Student: This site on a GIY-YIG domain-containing protein mixes aromatic and aliphatic side chains with charges of both signs. How can an antibody Fv cover the greasy parts without stranding polar groups away from water?

The target is: MGARHYYVYILASHIGGTLYIGVTNDLIRRVGEHKLKLVEGFTEKYDVVKLVYFEQFDDPENAIKREKRLKKWSRAWKIALIEKDNPGWIDLYPEIAGGGG

The starting Fv is: VH: QVQLVESGGGVVQPGRSLRLSCAASGFTFPMRFMHWVRQAPGKGLEWVAVINLSGSSSYSVDSVKGRFTISRDNSKNTLFLQMNSLRAEDTAVYYCAKGAGIRTFQLQLTVWGQGTTVTVSS VL: QSVLTQPPSVSAAPGQKVTISCSGSSSIVADGAVSWYQQLPGTAPKLLIYDADLRRSGIPDRFSGSKSGTSTTLGITGLQTGDEADYYCGTGDSNSPGGVFGGGTKLTVL

The two are predicted to dock like this:
């Protein structure tokens, strides 16, 4: 509510690989949980843990609307979204997890 | 509270250099792409440059490419714009702006500074 | 390169409604969402609407956005004299990592 932020994010298995779209209020913790396989399901089963994209929102309803819109996009459109700002599909997690420490 | 404060503007002659700074507070600075936007007197907004999270990659509008360099120091929560070979057409108020993560595709500038004025004249 | 076209000015009386259009060329990605910014006289721009129709937290609901094809519209109802400002649309450039703004629309409240 006060200083809270909401994130829509995309995980990938590797460059050009399997994609997962999620929403969270704590990006660093949530992606860390995916990487440590503390979250059962799709990303754990297929090793989809590389953070390749995220967007910040100030409102959880808007973040959820955006997530739903992105999930309906074609794979080609999702790839274009990632590649506009991250053409190498680099894992962004070290930069955001280590940037504060 | 989220805040961006620009500094370093001034009056300079054509061909000279200036370095703008933008001090950021109230948010996780390394988690945001950062932008510079300028506005010439009496004119509209012109997007100038963007830099990624680490500062390893950046992009600038063609009219300033090769002359302006955007950079950041994440340990100091500071964004920079090095402006070389200044021209009269670079005269503007320069704003720094906070992006929404790594998102330049839709251009979502959530917080803006108050701006710093650069005047290039003989 | 990419161009976003806005009317140069619009006007209406207090309490009325105005709309401001923003049109892109075919080189603007049709799925690229448009953001709207308000610039009050002598101040920095402020983000109102993003992703075409998502209103930023704290923005009154009399500001709204909509999109049809490559055209996007900002709607303002219940006009107040404090709404007198320049309004800009902006989006990511489809041909580069950069952004683009429309030319701006001056709103006069008469």
């Amino acid at each position: 509510m006060g200083a809270r932020h909401y994130y829509v994010y995309i995980l990938a298995s590797h460059i050009g690989g399997t994609l997962y779209i999620g929403v969270t209020n704590d990006l660093i913790r949530r992606v860390g949980e995916h990487k440590l396989k503390l979250v059962e399901g799709f990303t754990e089963k297929y090793d989809v843990v590389k953070l390749v994209y995220f967007e910040q929102f100030d409102d959880p309803e808007n973040a959820i609307k955006r997530e739903k819109r992105l999930k309906k996009w074609s794979r080609a459109w999702k790839i274009a979204l990632i590649e506009k700002d991250n053409p190498g599909w680099i894992d962004l997690y070290p930069e955001i997890a280590g940037g504060g420490g | 509270q989220v805040q961006l404060v620009e500094s370093g503007g001034g009056v300079v002659q054509p061909g000279r250099s200036l370095r703008l700074s933008c001090a950021a507070s109230g948010f996780t600075f390394p988690m945001r792409f950062m932008h510079w936007v300028r506005q010439a007197p009496g004119k509209g907004l012109e997007w100038v440059a963007v830099i990624n999270l680490s500062g390893s990659s950046s992009y600038s509008v063609d009219s300033v490419k090769g002359r302006f360099t955007i950079s950041r120091d994440n340990s100091k929560n500071t964004l920079f714009l090095q402006m070389n070979s200044l021209r009269a057409e670079d005269t503007a108020v320069y704003y720094c702006a906070k992006g929404a993560g790594i998102r330049t595709f839709q251009l979502q500038l959530t917080v803006w500074g108050q701006g710093t004025t650069v005047t290039v004249s003989s | 390169q990419s161009v976003l076209t806005q009317p140069p000015s619009v006007s209406a009386a207090p309490g009325q409604k105005v709309t401001i259009s923003c049109s892109g060329s075919s080189s603007i990605v049709a799925d690229g969402a448009v953001s709207w910014y308000q610039q009050l006289p002598g101040t920095a721009p402020k983000l109102l609407i993003y992703d075409a129709d998502l209103r930023r937290s704290g923005i009154p609901d009399r500001f709204s956005g909509s999109k049809s094809g490559t055209s996007t519209t900002l709607g303002i109802t219940g006009l107040q004299t404090g709404d007198e400002a320049d309004y800009y649309c902006g989006t990511g450039d489809s041909n580069s990592p950069g952004g683009v703004f429309g030319g701006g629309t001056k709103l006069t409240v008469l």

Tutor: Every structure and binding effect here is a computed prediction, not a measurement. H: and L: mark the binder's heavy and light chains, each numbered sequentially, and target residues have no prefix. Each step is compared with the reference, the best design so far.

Student: L:Arg56 forms a salt bridge with Asp58. Is binding weaker or stronger with L:R56A?

Tutor: Weaker, by prediction. The variant has no reliable pose, but alanine cannot pair with a carboxylate, so losing the bridge is the likely cost.

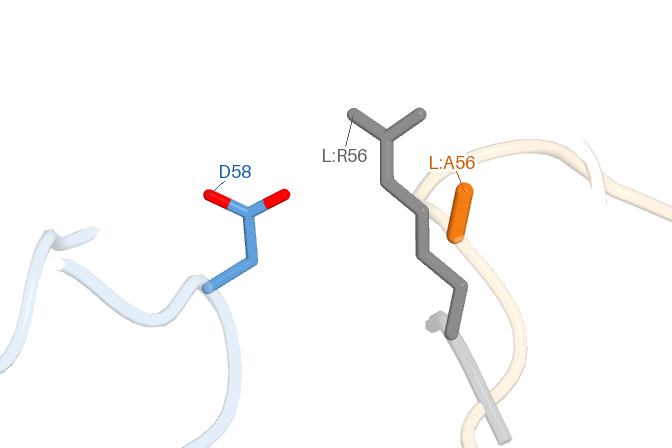
L:R56A is shown beside Asp58, with the old side chain gray, the new one orange and the target blue. These views use one predicted model apiece and draw its polar contacts as dashes; the text follows the consensus of the predictions, so the two can differ.

Student: H:Phe33 rests against Asp85. What is the expected outcome of H:F33H?

Tutor: Probably greatly diminished binding. Histidine's placement is uncertain, but a smaller, more polar ring may pack less well, even beside an acid.

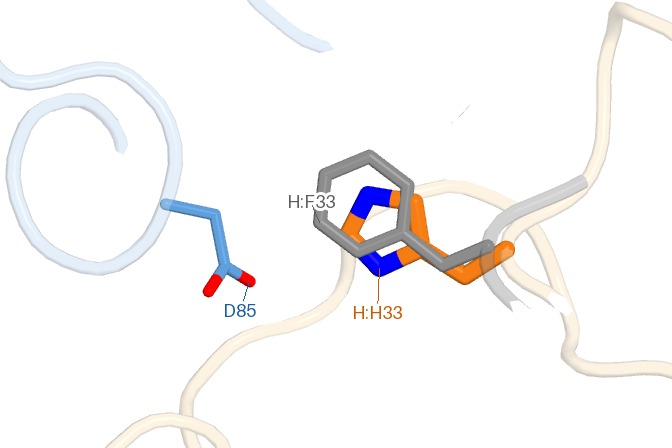
H:F33H is shown with the target's Asp85.

Student: H:Phe105 lies against Leu81 and Lys84. Does H:F105E weaken binding?

Tutor: Yes, it is predicted to be far weaker, with no dependable pose. Glutamate might seem to suit lysine, but this spot probably needs nonpolar cover for the leucine and the lysine's hydrocarbon stem.

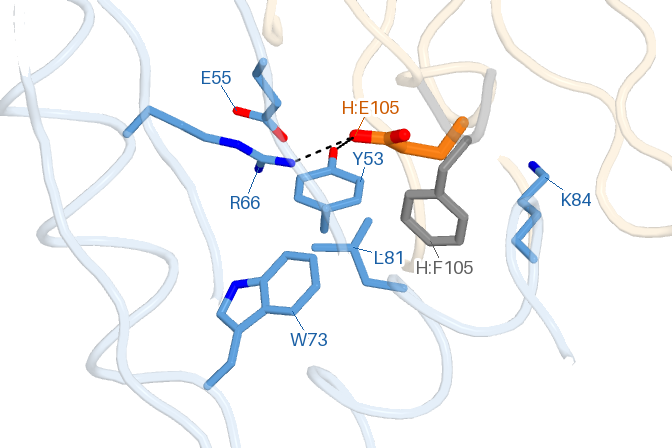
H:F105E is shown among target residues including Trp73, Leu81 and Lys84.

Student: H:Gly101 grazes Phe54 and Gln56, while L:Ser57 meets Asp58 through packing and a backbone hydrogen bond. How does H:G101R with L:S57V compare with the reference?

Tutor: It probably underperforms badly, and its geometry is unresolved. Arginine may crowd a tight turn in CDR-H3, or valine may disturb the Asp58 contact. This step cannot separate the two.

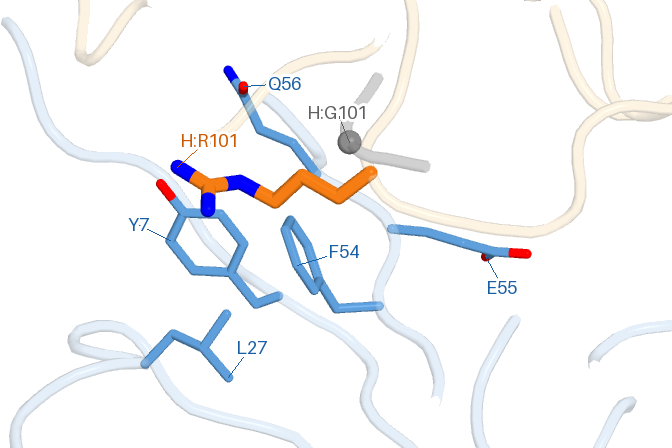
H:G101R is overlaid on the reference pose near Phe54, Glu55 and Gln56.

Student: H:Leu53 nestles against Phe54 and Leu92. Is H:L53N worth making?

Tutor: Probably not, as binding is predicted to fall steeply. No trustworthy pose emerges, but asparagine is close to leucine in size, which suggests that this greasy patch resists its polarity.

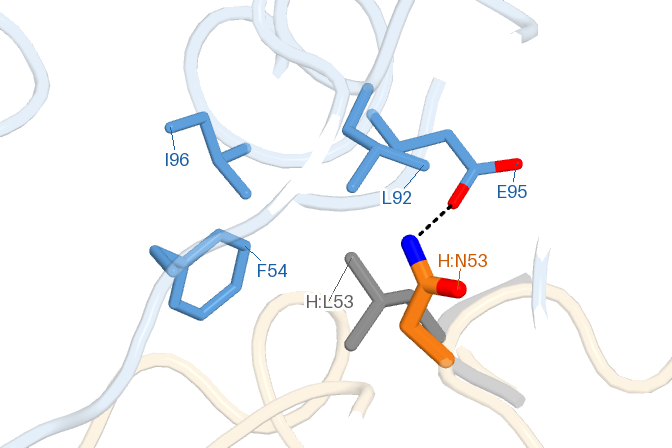
H:L53N is shown with Phe54, Leu92, Glu95 and Ile96.

Student: H:Arg32 lies against Gln56 and hydrogen-bonds to it. Would H:R32K make the complex more or less stable?

Tutor: Less stable, as modelled, with the new contacts uncertain. Lysine keeps the charge, so arginine's flat end group may be what matters.

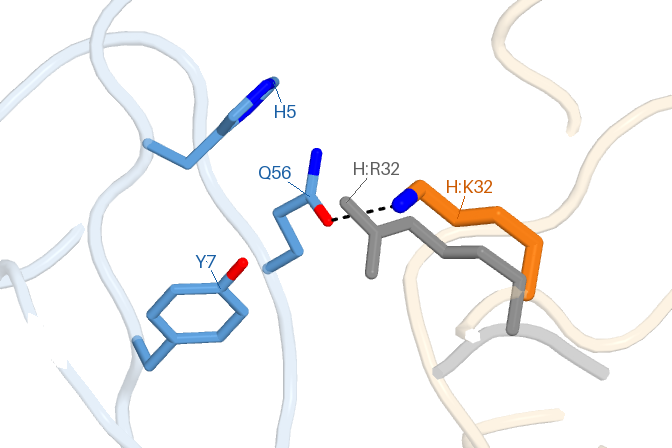
H:R32K is shown with His5, Tyr7 and Gln56.

Student: L:Tyr50, in the framework, touches Phe57 and Asn62 and hydrogen-bonds to the latter. Weaker or stronger with L:Y50E?

Tutor: Neither, by prediction, so tyrosine stays. Glutamate still meets Phe57 and bonds to Asn62, while H:Phe105 gains contact with Trp73 and L:Leu54 with Arg69. The ring seems dispensable.

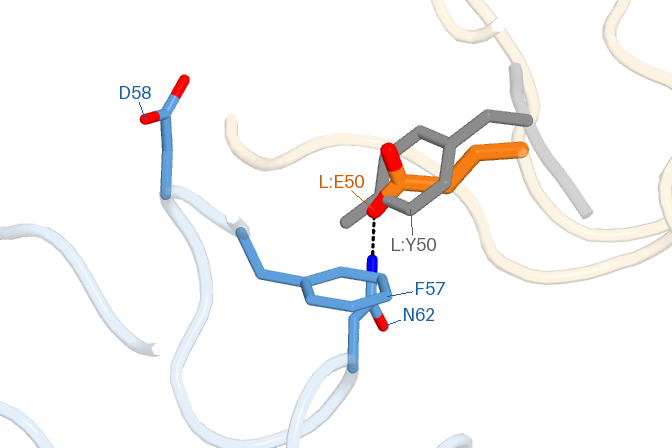
L:Y50E is shown with Phe57, Asp58 and Asn62.

Student: L:Asp93 has a backbone hydrogen bond with Lys84. What should we expect from L:D93S?

Tutor: Probably diminished binding, so the start remains the reference. Without a clear pose the cause is uncertain, though removing a negative charge near lysine could contribute.

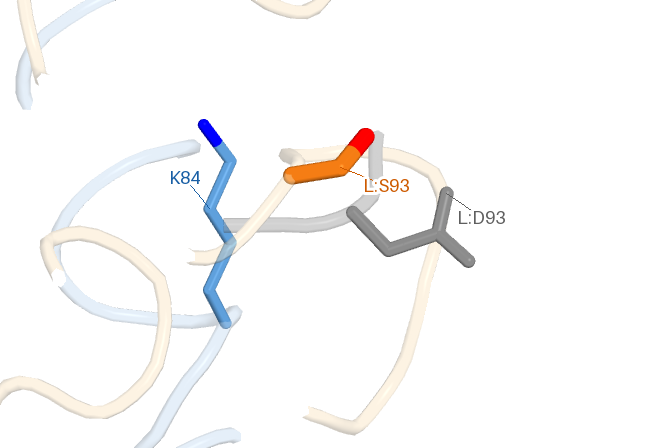
L:D93S is shown beside the target's Lys84.

Student: L:Asp31, in CDR-L1, only skims Trp73 and Trp77. Does L:D31M make a weaker binder?

Tutor: No, a stronger one is predicted, and it becomes the reference. Methionine settles against both tryptophans, whose rings probably prefer its flexible, nonpolar chain to a carboxylate. Elsewhere, Lys84 gains a hydrogen bond with H:Thr104 and contact with L:Ile28, and H:Phe105 reaches Ala80. The L:Asp93 bond goes, as does H:Ala100's packing against Gln56.

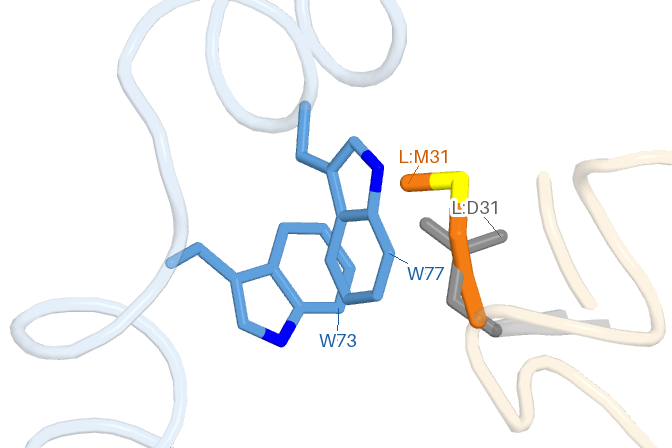
L:D31M is shown with Trp73 and Trp77.

Student: H:Pro30 hardly reaches Gly99. How does H:P30L measure up?

Tutor: It probably matches the reference and is not kept. Leucine only brushes Glu95 and Ile96, apparently burying too little surface to matter.

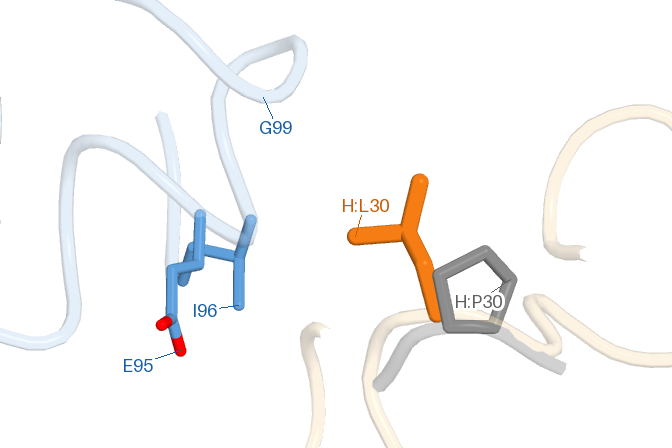
H:P30L is shown with Glu95, Ile96 and Gly99.

Student: H:Arg103 sits against Glu55 in a salt bridge, with the positive Arg66 nearby. Is H:R103N worthwhile, together with H:P30S at that lightly touching proline?

Tutor: Probably, yes. A gain is predicted, and both changes carry forward. H:Asn103 packs against Tyr53 and hydrogen-bonds to it, while H:Ser30 just skirts Gly99 and Gly100. The new bond and relief from Arg66's repulsion may outweigh the lost bridge, but neither change appears alone, so neither can take the credit.

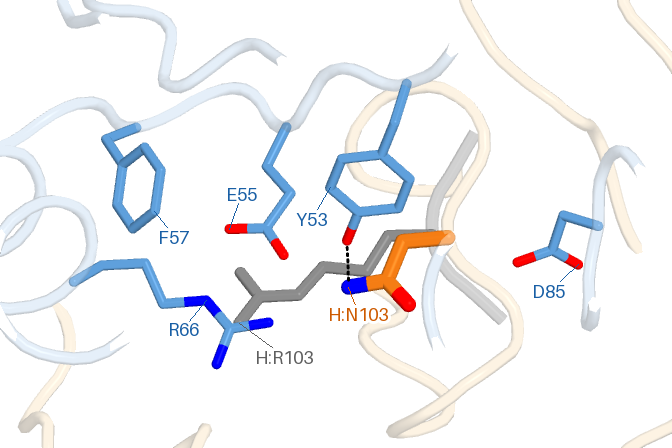
H:R103N is shown among target residues including Tyr53, Glu55 and Arg66.

Student: L:Gly92 is in faint contact with Lys84. Would the complex be more or less stable with L:G92Q?

Tutor: Far less stable, in the prediction. Glutamine presses against Lys84, which loses its contacts with H:Thr104, H:Phe105 and L:Ile28. The added bulk seems to displace better partners, and a new backbone bond between H:Ala100 and Gln56 does not compensate.

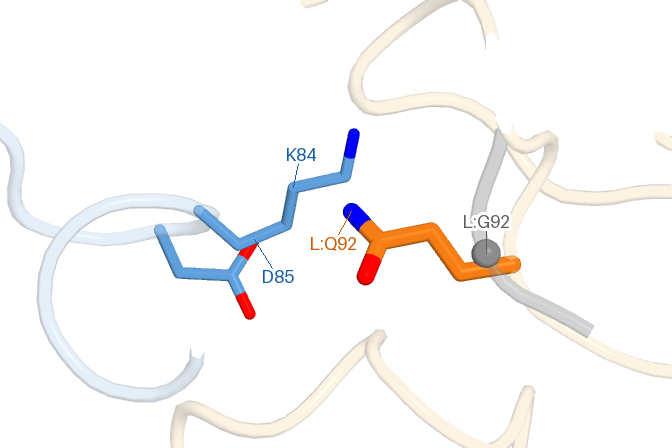
L:G92Q is shown with Lys84 and Asp85.

Student: H:Arg32 still has its packing and hydrogen bond with Gln56. Weaker or stronger with H:R32F?

Tutor: Stronger, as computed, and this becomes the reference. Phenylalanine keeps the packing, while Gln56 now hydrogen-bonds to H:Lys98 and pairs backbones with H:Ala100. Given lysine's poorer showing at this position, a flat face probably matters more than charge, with neighbours supplying the hydrogen bonds.

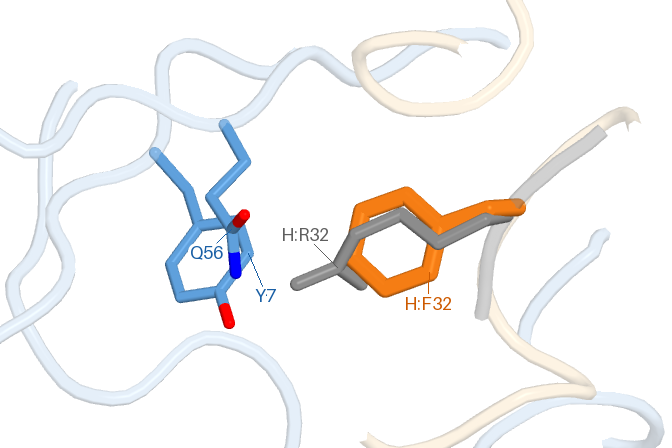
H:R32F is shown with Tyr7 and Gln56.

Student: L:Asp51 leans on Arg66, forms salt bridges with it and Arg69, and has a backbone hydrogen bond with Arg69. What is expected of L:D51G?

Tutor: Probably unchanged binding, so aspartate stays. Glycine scarcely meets Arg69, while H:Gln106 gains a hydrogen bond to Glu55. The bridges may only just repay the cost of taking water away from their charges.

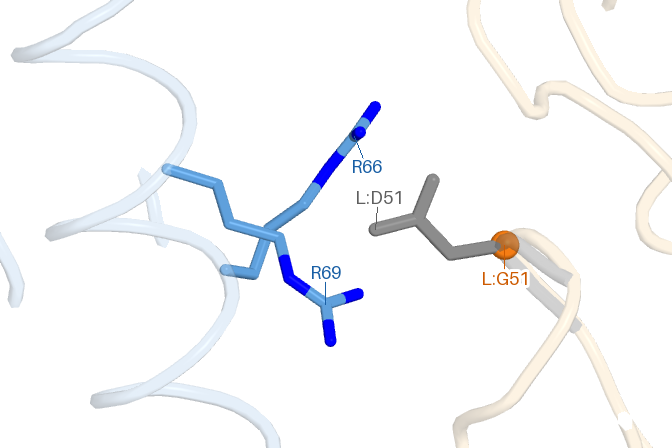
L:D51G is shown with Arg66 and Arg69.

Student: L:Asp51 thus keeps its arginine partners, and L:Tyr50 still touches Phe57 and bonds to Asn62. How does L:Y50T with L:D51S compare?

Tutor: It probably matches the reference, which stands. Threonine merely grazes Phe57, and serine retains only the backbone bond with Arg69. L:Leu54 gains contact with Phe57 and Arg66, perhaps offsetting the losses.

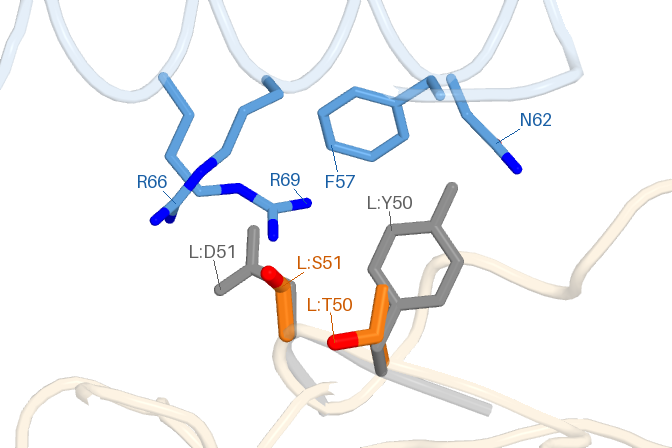
L:Y50T and L:D51S are shown with Phe57, Asn62, Arg66 and Arg69.

Student: Which design ranks highest overall?

Tutor: The one carrying L:D31M, H:P30S, H:R103N and H:R32F. It is predicted to bind far better than the start, with a confidently modelled interface.

Its sequence is: VH: QVQLVESGGGVVQPGRSLRLSCAASGFTFSMFFMHWVRQAPGKGLEWVAVINLSGSSSYSVDSVKGRFTISRDNSKNTLFLQMNSLRAEDTAVYYCAKGAGINTFQLQLTVWGQGTTVTVSS VL: QSVLTQPPSVSAAPGQKVTISCSGSSSIVAMGAVSWYQQLPGTAPKLLIYDADLRRSGIPDRFSGSKSGTSTTLGITGLQTGDEADYYCGTGDSNSPGGVFGGGTKLTVL

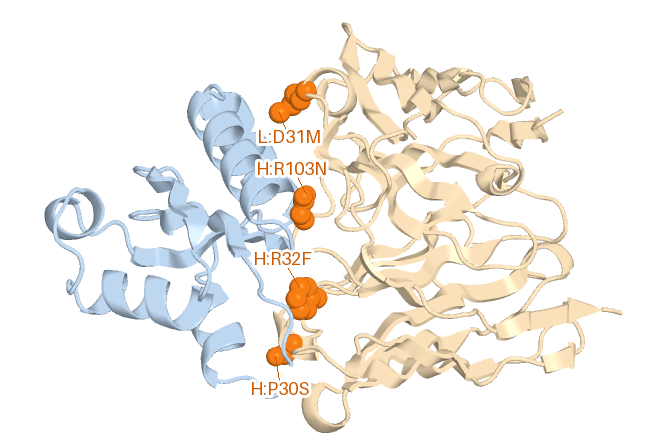
The whole final complex shows the target in pale blue and the binder in pale orange, with side chains that differ from the start as orange spheres.

Student: So what does this target want from a binder?

Tutor: The predictions favor nonpolar side chains at H:Leu53 against Phe54, H:Phe105 against Leu81 and Lys84, and L:Met31 against the tryptophans. They favor flat rings even beside polar residues, with H:Phe32 on Gln56 and H:Phe33 on Asp85.

CDR-H3 pairs its backbone with the target's strand through H:Ala100 and H:Ile102, though no step probes those positions. Neutral H:Asn103 by Tyr53 is favored, at least in company with H:Ser30. Among the charges, L:Arg56 opposite Asp58 looks worth keeping, as does L:Asp93 in the starting design, whereas L:Asp51 and its neighbour L:Tyr50 tolerate replacement.

The predictions argue against polar replacements at the nonpolar contacts, lysine in place of H:Phe32, and possibly bulk at H:Gly101. They also favor leaving L:Gly92 small, so that Lys84 has room to meet both chains.